Editing a minibinder against hepatic lectin-like protein from Branchiostoma

Target sequence: MTIIFAECTPFQGKCYSVSETPGSYDQAKQECNDRGGILAVIKDQMTQDFLLQLLSVDNKDAWIGLADEQDTGQWQWSDGTTLDSNAYTSWANDEPNGNGNCIHLWPPVGFHWDDMGCSSTTYHICQFTF

Starting binder: MLKELRKESKELFSEFQEAIQKNKDEEIKKEFYAKEFDAGGEFQAADTVEDFEALIEKLKALIEEVKAKN

Backbone model:
């Protein structure tokens, strides 16, 4: 099996790609799923720092795989796990503030997590497992 | 009112980012990314209606400035 590094960047046993075009959260999720991946899951500082570096090349605002699409009050990762009270987080100051149910890495606040309406359009990060 | 002004500010940041990304000159993009980051600090420190209103006017001016250089 051949990995095409021009389409994703390897890090710690996974591979990440930043989209070339923006889209809604649903479009981003579908694009990742169509390629056999999921929207990026961030469970530690090392992953957050790596993705920050990927996005900083072009200063891209990007969806990640954290959302409360059913408005239940519970944030859920694209891998099916729930963000619990003891989990790693990288919320921007005063976030989440109830502006939306989908999470993106937001350049004005240092690529920390911010909630935004899921129909808004921005870039996204897929992750793939080898 | 405060919540709506925060939302408007976030929408303007998105518009500003898009306008910066359209420019093909990397030095101009670096200049405006620095201004975006400064405005982000103002957003995080903003506390009152007046703070957000000033930020909104600044973002609108920055958007027009970068568009003039595209």
């Amino acid at each position: 099996m051949t990995i095409i590094f021009a389409e994703c960047t390897p890090f710690q046993g996974k591979c990440y790609s930043v989209s070339e075009t923006p889209g809604s959260y649903d479009q981003a999720k579908q694009e990742c799923n169509d390629r056999g991946g999921i929207l990026a899951v961030i469970k530690d500082q090392m992953t957050q720092d790596f993705l920050l570096q990927l996005l900083s090349v072009d200063n891209k605002d990007a969806w990640i795989g954290l959302a409360d699409e059913q408005d239940t009050g519970q944030w859920q990762w694209s891998d099916g796990t729930t963000l619990d009270s003891n989990a790693y987080t990288s919320w921007a100051n005063d976030e989440p503030n109830g502006n939306g149910n989908c999470i993106h890495l937001w350049p004005p606040v240092g690529f920390h997590w911010d909630d935004m309406g899921c129909s808004s359009t921005t870039y996204h990060i897929c992750q793939f497992t080898f | 009112m405060l919540k709506e002004l925060r939302k408007e500010s976030k929408e303007l940041f998105s518009e500003f980012q898009e306008a910066i990304q359209k420019n093909k000159d990397e030095e101009i993009k670096k200049e405006f990314y620095a201004k975006e980051f400064d405005a982000g600090g103002e957003f995080q420190a903003a506390d009152t209606v007046e703070d957000f209103e000033a930020l909104i006017e600044k973002l609108k001016a920055l958007i027009e400035e970068v568009k003039a250089k595209n």

All structures and binding effects described here are computed predictions, not measurements.

1. Problem: What happens on changing the binder's glutamine 17 to histidine, in helix 1? Solution: Predicted affinity is about the same, so the starting design remains the running best. His17 keeps glutamine's hydrogen bond to the backbone of target Asn59 and rests against target Asn59 and Pro107. Elsewhere, binder Gln21 and Gln44 gain hydrogen bonds while binder Tyr33 loses its own, and these changes may offset each other.

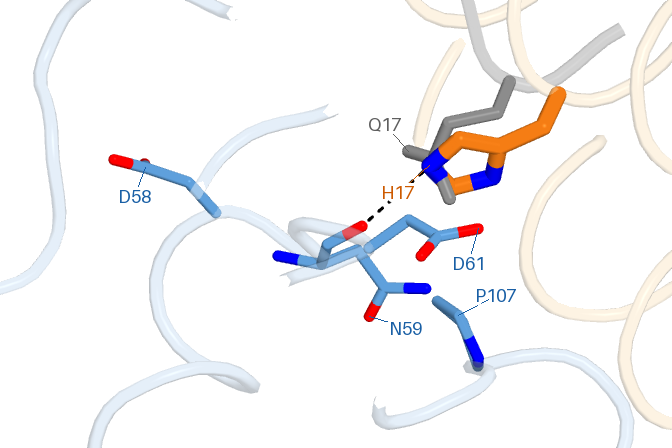
Glutamine 17 to histidine, with the old side chain gray, the new one orange, and target Asp58, Asn59, Asp61 and Pro107 blue. The close-ups each come from a single predicted structure, whose polar contacts are dashed; the discussion ignores those that don't recur across predictions.

2. Problem: How does the binder fare with phenylalanine 43 to leucine, in helix 2? Solution: The edit is predicted to diminish binding and is dropped. Phe43 lies against target Trp106, whereas the variant cannot be placed reliably on the target. Leucine is also hydrophobic, but probably covers tryptophan less well than a flat ring does.

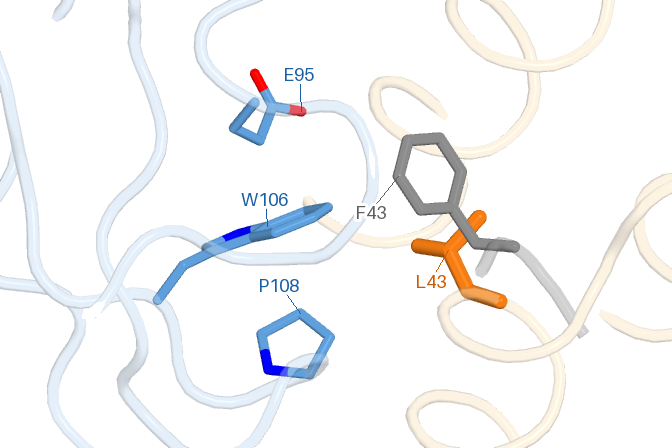
Phenylalanine 43 to leucine, with target Glu95, Trp106 and Pro108.

3. Problem: What follows from changing glutamate 26 to leucine, early in the binder's helix 2? Solution: This is predicted to be helpful, and the variant becomes the running best. Neither residue has a lasting contact with the target, although binder Lys10 gains a hydrogen bond to target Asn99. Removing a negative charge may suit this acidic site, but no direct contact explains the result.

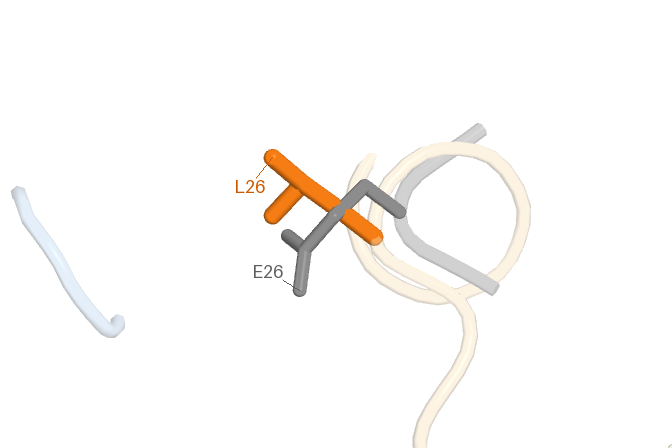
Glutamate 26 to leucine, with no target residue near enough to draw.

4. Problem: What does lysine 29 to leucine do, a turn further along that helix? Solution: Predicted affinity is lower, so Lys29 stays. Its salt bridge with target Asp58 gives way to a leucine that only grazes target Asp58, Asn59 and Lys60. The binder shifts, gaining contacts through its Lys3 and Arg6 while its Gln17, Gln21 and Tyr33 lose hydrogen bonds to the target backbone. The charge pair may hold this end in position.

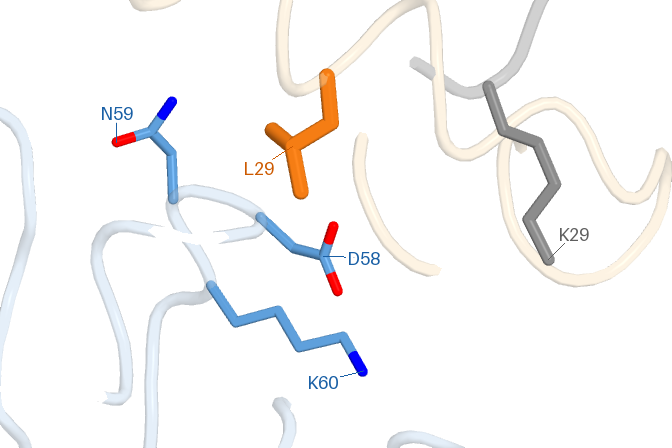
Lysine 29 to leucine, with the old binder laid onto the new pose, beside target Asp58, Asn59 and Lys60.

5. Problem: How does glutamate 36 to methionine, in the binder's helix 2, compare with the running best? Solution: It is predicted to be harmless but no real help, and is not kept. Met36 preserves glutamate's contact with target Pro108 but not its hydrogen bond to target Asn59. New packing of binder Phe37 against target Asn59 and Pro107 may balance this and the contacts lost by binder Lys10 and Tyr33.

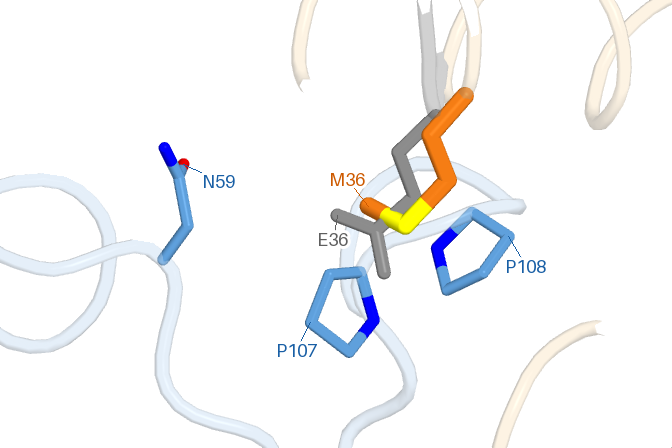
Glutamate 36 to methionine, with target Asn59, Pro107 and Pro108.

6. Problem: What is the effect of lysine 10 to glutamine, in the binder's helix 1? Solution: The result is a large predicted loss, and Lys10 stays. Lysine forms salt bridges with target Glu95 and Asp114, hydrogen bonds to target Asn99 and lies along target Trp106. The variant's placement is uncertain, but a shorter, neutral amide cannot supply those salt bridges, which is the likely cause.

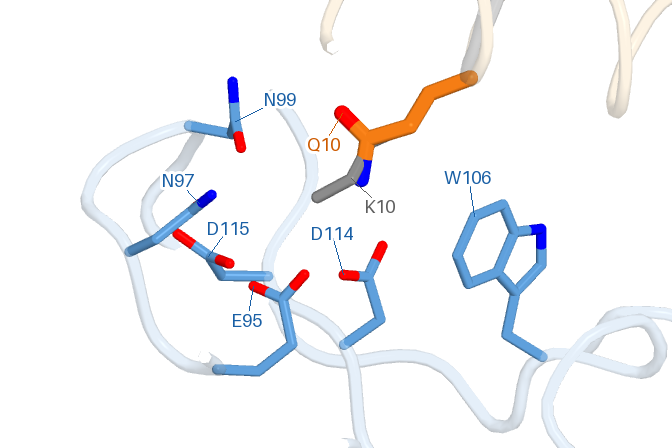
Lysine 10 to glutamine, with the variant laid onto the earlier pose, among target Glu95, Asn97, Asn99, Trp106, Asp114 and Asp115.

7. Problem: What comes of glutamine 21 to histidine, late in the binder's helix 1? Solution: The edit is computed to be unfavorable and is set aside. Gln21 hydrogen bonds to the backbone of target Asp58 and touches target Tyr123. No dependable arrangement emerges for the variant; perhaps a rigid ring cannot put its donor where the flexible amide does.

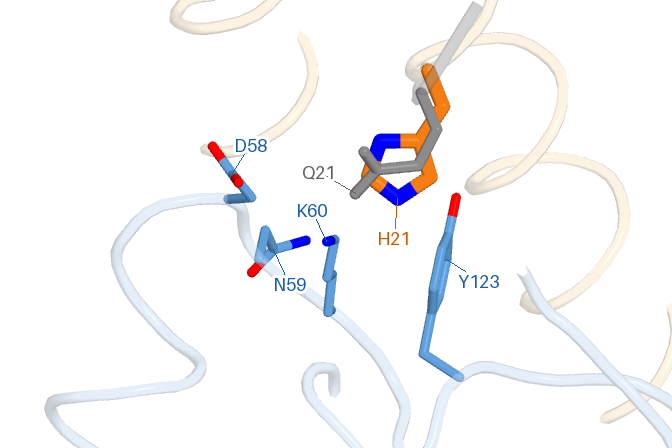
Glutamine 21 to histidine, with target Asp58, Asn59, Lys60 and Tyr123.

8. Problem: What if a charge in the binder's helix 2 is reversed, with glutamate 36 to lysine? Solution: Predicted affinity is far lower, and the edit is discarded. Glu36 hydrogen bonds to target Asn59 and meets target Pro108, while the variant has no clear position. Lysine cannot accept a hydrogen bond, and its positive charge may sit poorly here.

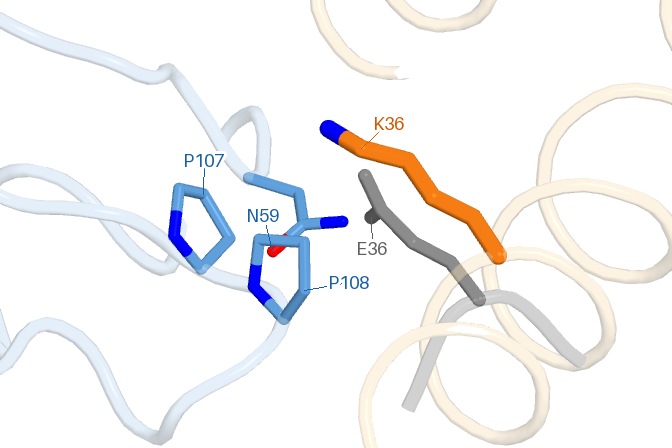
Glutamate 36 to lysine, with target Asn59, Pro107 and Pro108.

9. Problem: How does the same binder position respond to glutamate 36 to tryptophan? Solution: This is predicted to be harmful, so the running best stands. Trp36 trades the hydrogen bond to target Asn59 for packing across target Asn59, Pro107 and Pro108. Binder Phe37 and Gln44 gain contacts too, but binder Gln21 and Tyr33 lose their hydrogen bonds to target Asp58. The bulky ring may disturb the fit nearby.

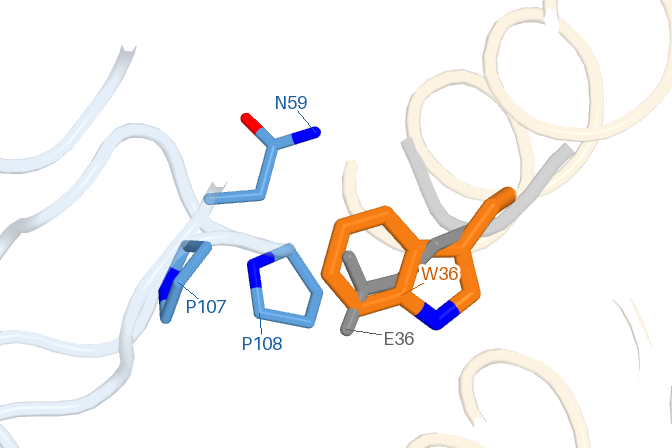
Glutamate 36 to tryptophan, with target Asn59, Pro107 and Pro108.

10. Problem: What happens with lysine 29 to asparagine, in the binder's helix 2? Solution: The edit is predicted to diminish binding sharply and is dropped. Asparagine cannot replace the salt bridge to target Asp58, and the modelled complex becomes uncertain. Since leucine also fell short, positive charge and reach seem to matter more than polarity alone.

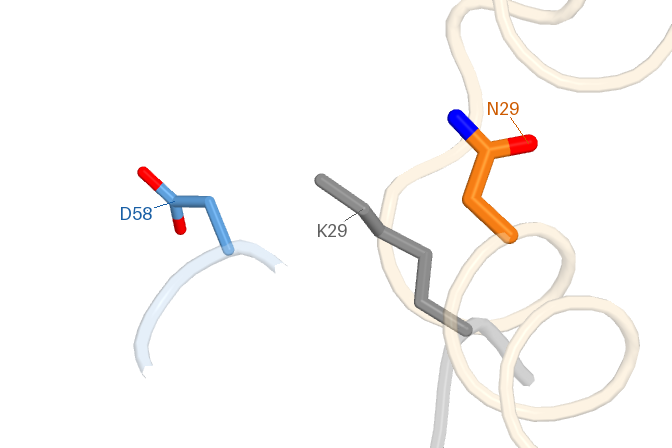
Lysine 29 to asparagine, with target Asp58.

11. Problem: With Leu26 in the binder, what does phenylalanine 43 to leucine do in helix 2? Solution: It brings a large predicted loss, and Phe43 stays. The original ring rests on target Trp106, and the variant again finds no reliable placement, consistent with a need for aromatic packing.

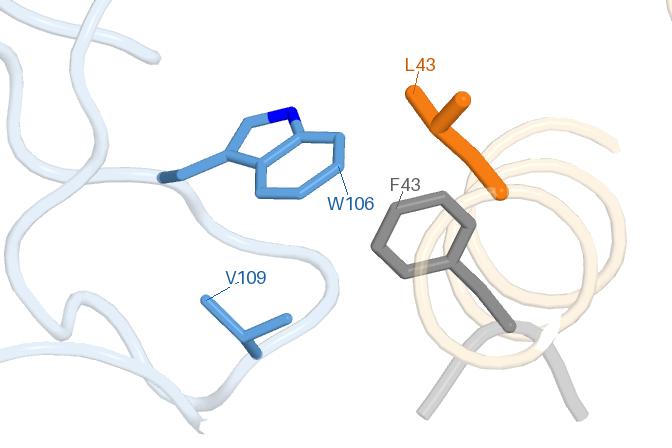
Phenylalanine 43 to leucine, with target Trp106 and Val109.

12. Problem: What results from tyrosine 33 to phenylalanine, in the binder's helix 2? Solution: The edit is predicted to boost binding greatly, giving a new running best. Phe33 still lies against target Asn59, but gives up tyrosine's packing and backbone hydrogen bond with target Asp58. The contacts alone do not explain the gain. Possibly the hydroxyl costs more to strip of water than its hydrogen bond repays.

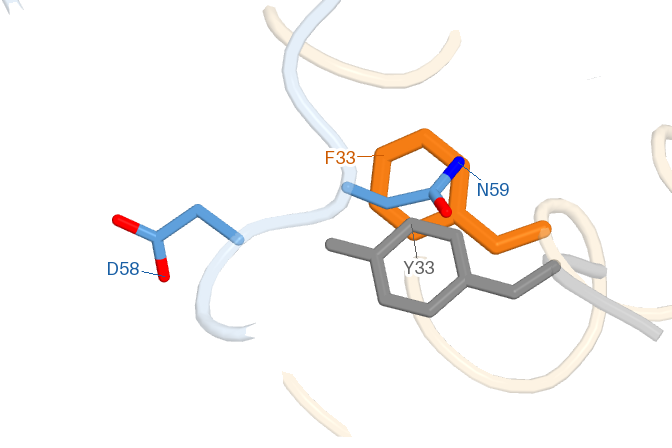
Tyrosine 33 to phenylalanine, with target Asp58 and Asn59.

13. Problem: How does phenylalanine 13 to leucine fare, in the binder's helix 1? Solution: Predicted affinity is lower, and the edit is not kept. Phe13 spans target Trp106 and Pro108, whereas Leu13 reaches only the proline. The binder moves: its Ser14 meets target Trp106, and its Arg6 switches salt bridge from target Glu95 to Asp94. The larger ring probably helps seat the helix.

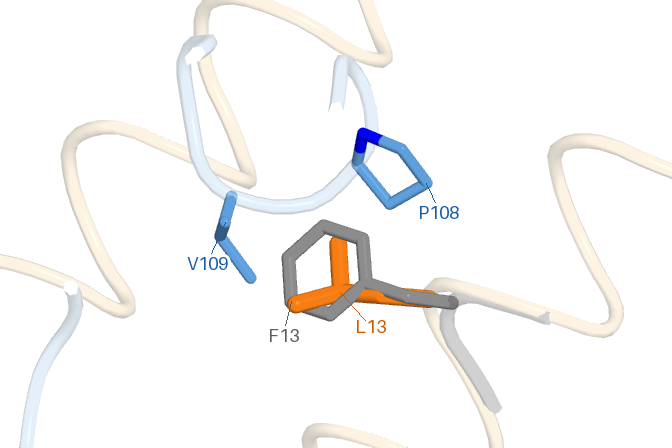
Phenylalanine 13 to leucine, with the old binder laid onto the new pose, beside target Pro108 and Val109.

14. Problem: What is the effect of glutamine 21 to methionine, in the binder's helix 1? Solution: It is computed to be strongly unfavorable, so Gln21 stays. Contact with target Lys60 replaces the hydrogen bond to the backbone of target Asp58 and the packing against target Tyr123. Together with the histidine variant, this suggests that the position needs both glutamine's shape and its hydrogen bond donor.

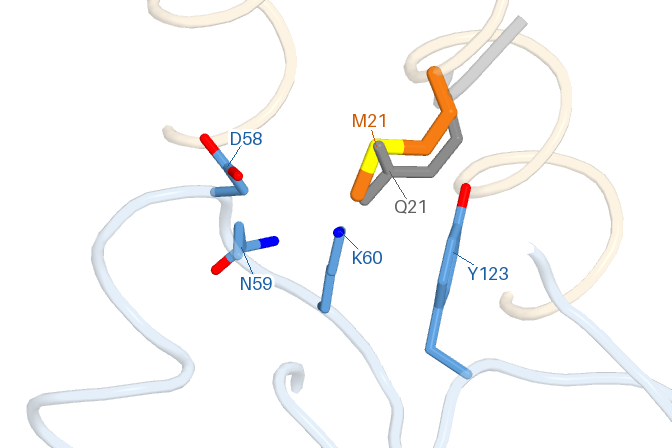
Glutamine 21 to methionine, with target Asp58, Asn59, Lys60 and Tyr123.

15. Problem: What about glutamine 17 to leucine, a turn earlier in that helix? Solution: A large predicted loss rules this variant out. Leu17 still touches target Asp61 but cannot hydrogen bond to the backbone of target Asn59, and binder Gln21 leaves target Tyr123. Histidine kept that bond and was tolerated, so hydrogen bonding appears important here.

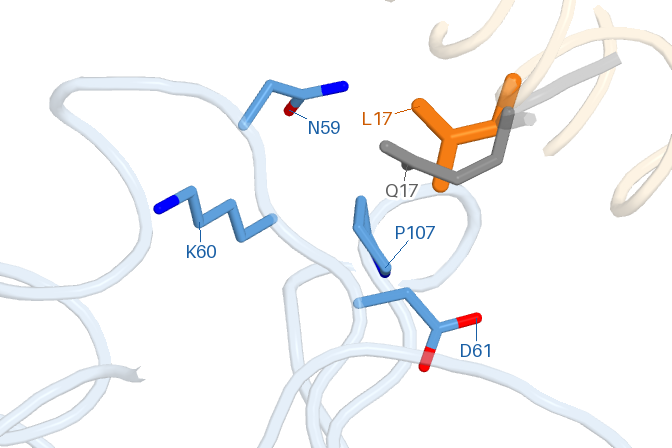
Glutamine 17 to leucine, with target Asn59, Lys60, Asp61 and Pro107.

16. Problem: What follows from glutamine 44 to proline, in the binder's helix 2? Solution: The edit is predicted to be very harmful and is discarded. Gln44 sits against target Val109, while Pro44 merely brushes target Pro108. The binder shifts and makes some new contacts, but its Lys10 loses salt bridges with target Glu95 and Asp115. Proline lacks a backbone amide hydrogen and may distort the helix.

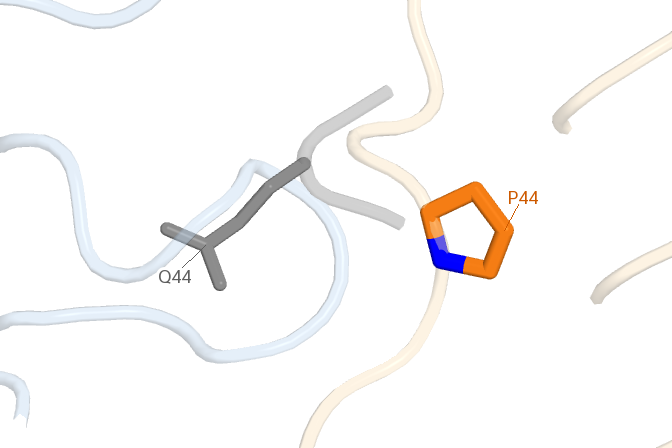
Glutamine 44 to proline, with the old binder laid onto the new pose and no target residue near enough to draw.

17. Problem: With Phe33 in the binder, how does glutamate 36 to methionine fare in helix 2? Solution: Predicted affinity is higher, and this variant becomes the running best. Met36 gives up the hydrogen bond to target Asn59 and covers target Pro107 as well as Pro108. Binder Gln17 moves its hydrogen bonding from target Asn59 to Asp61 and Trp106, while binder Lys10 loses its salt bridge to target Asp115. A flexible nonpolar chain plausibly suits the prolines, but the same edit was neutral alongside binder Tyr33, so its benefit appears to depend on that neighbor.

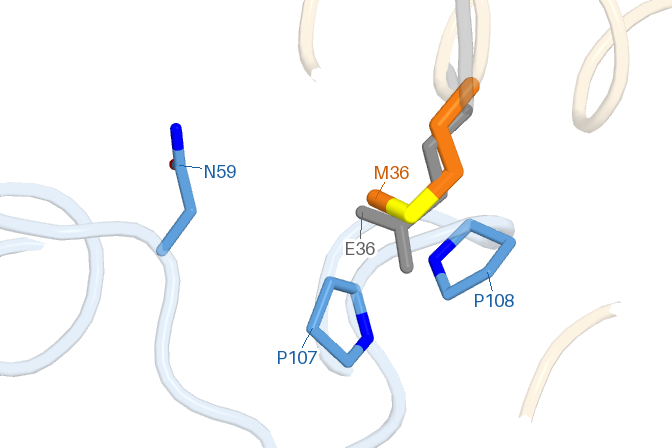
Glutamate 36 to methionine, with target Asn59, Pro107 and Pro108.

18. Problem: In a binder that now carries Met36, what does phenylalanine 43 to leucine do in helix 2? Solution: Predicted affinity is much lower, and Phe43 is retained. Leu43 still meets target Trp106 but loses target Val109, and binder Gln21 parts from target Tyr123. As before, leucine seems too small or poorly shaped to replace the ring.

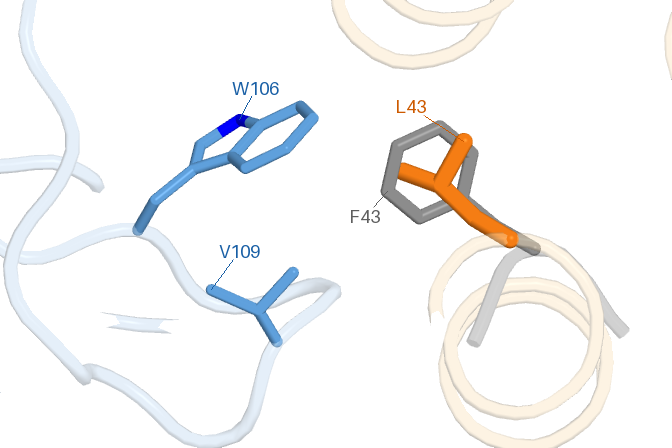
Phenylalanine 43 to leucine, with target Trp106 and Val109.

The overall best design is variant 17, which combines glutamate 26 to leucine, tyrosine 33 to phenylalanine and glutamate 36 to methionine. Its predicted affinity is far higher than that of the starting binder, and its interface is modelled with confidence.

Final binder: MLKELRKESKELFSEFQEAIQKNKDLEIKKEFFAKMFDAGGEFQAADTVEDFEALIEKLKALIEEVKAKN

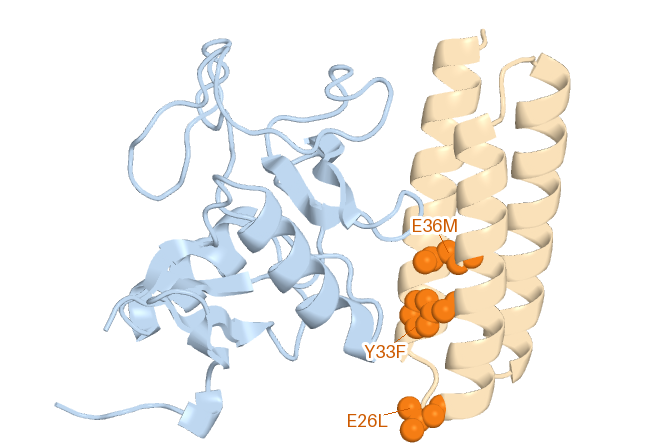
The whole final complex, with the target pale blue, the binder pale orange and side chains that differ from the start as orange spheres.

Against this target, the predictions favor long, positive side chains facing acidic residues: binder Lys10 at target Glu95 and Asp114, and binder Lys29, which pairs with target Asp58 in an earlier design, though not among the final contacts. Binder Arg6 also pairs with target Asp94 and Glu95, but was never edited. They favor glutamine at binder positions 17 and 21 for hydrogen bonds around target Asp58, Asn59 and Asp61, with histidine tolerated at 17 in the starting design.

For the target's nonpolar stretch from Trp106 to Val109, the predictions favor aromatic rings at binder positions 13 and 43, and methionine at 36 once phenylalanine at 33 lies against target Asn59. Binder Phe37 and Gln44 add packing, and leucine is preferred to glutamate at 26 without steady contact. The predictions argue against neutralizing binder Lys10 or Lys29, shrinking the rings at 13 or 43 to leucine, making 17 or 21 nonpolar, and placing histidine at 21, lysine or tryptophan at 36, or proline at 44.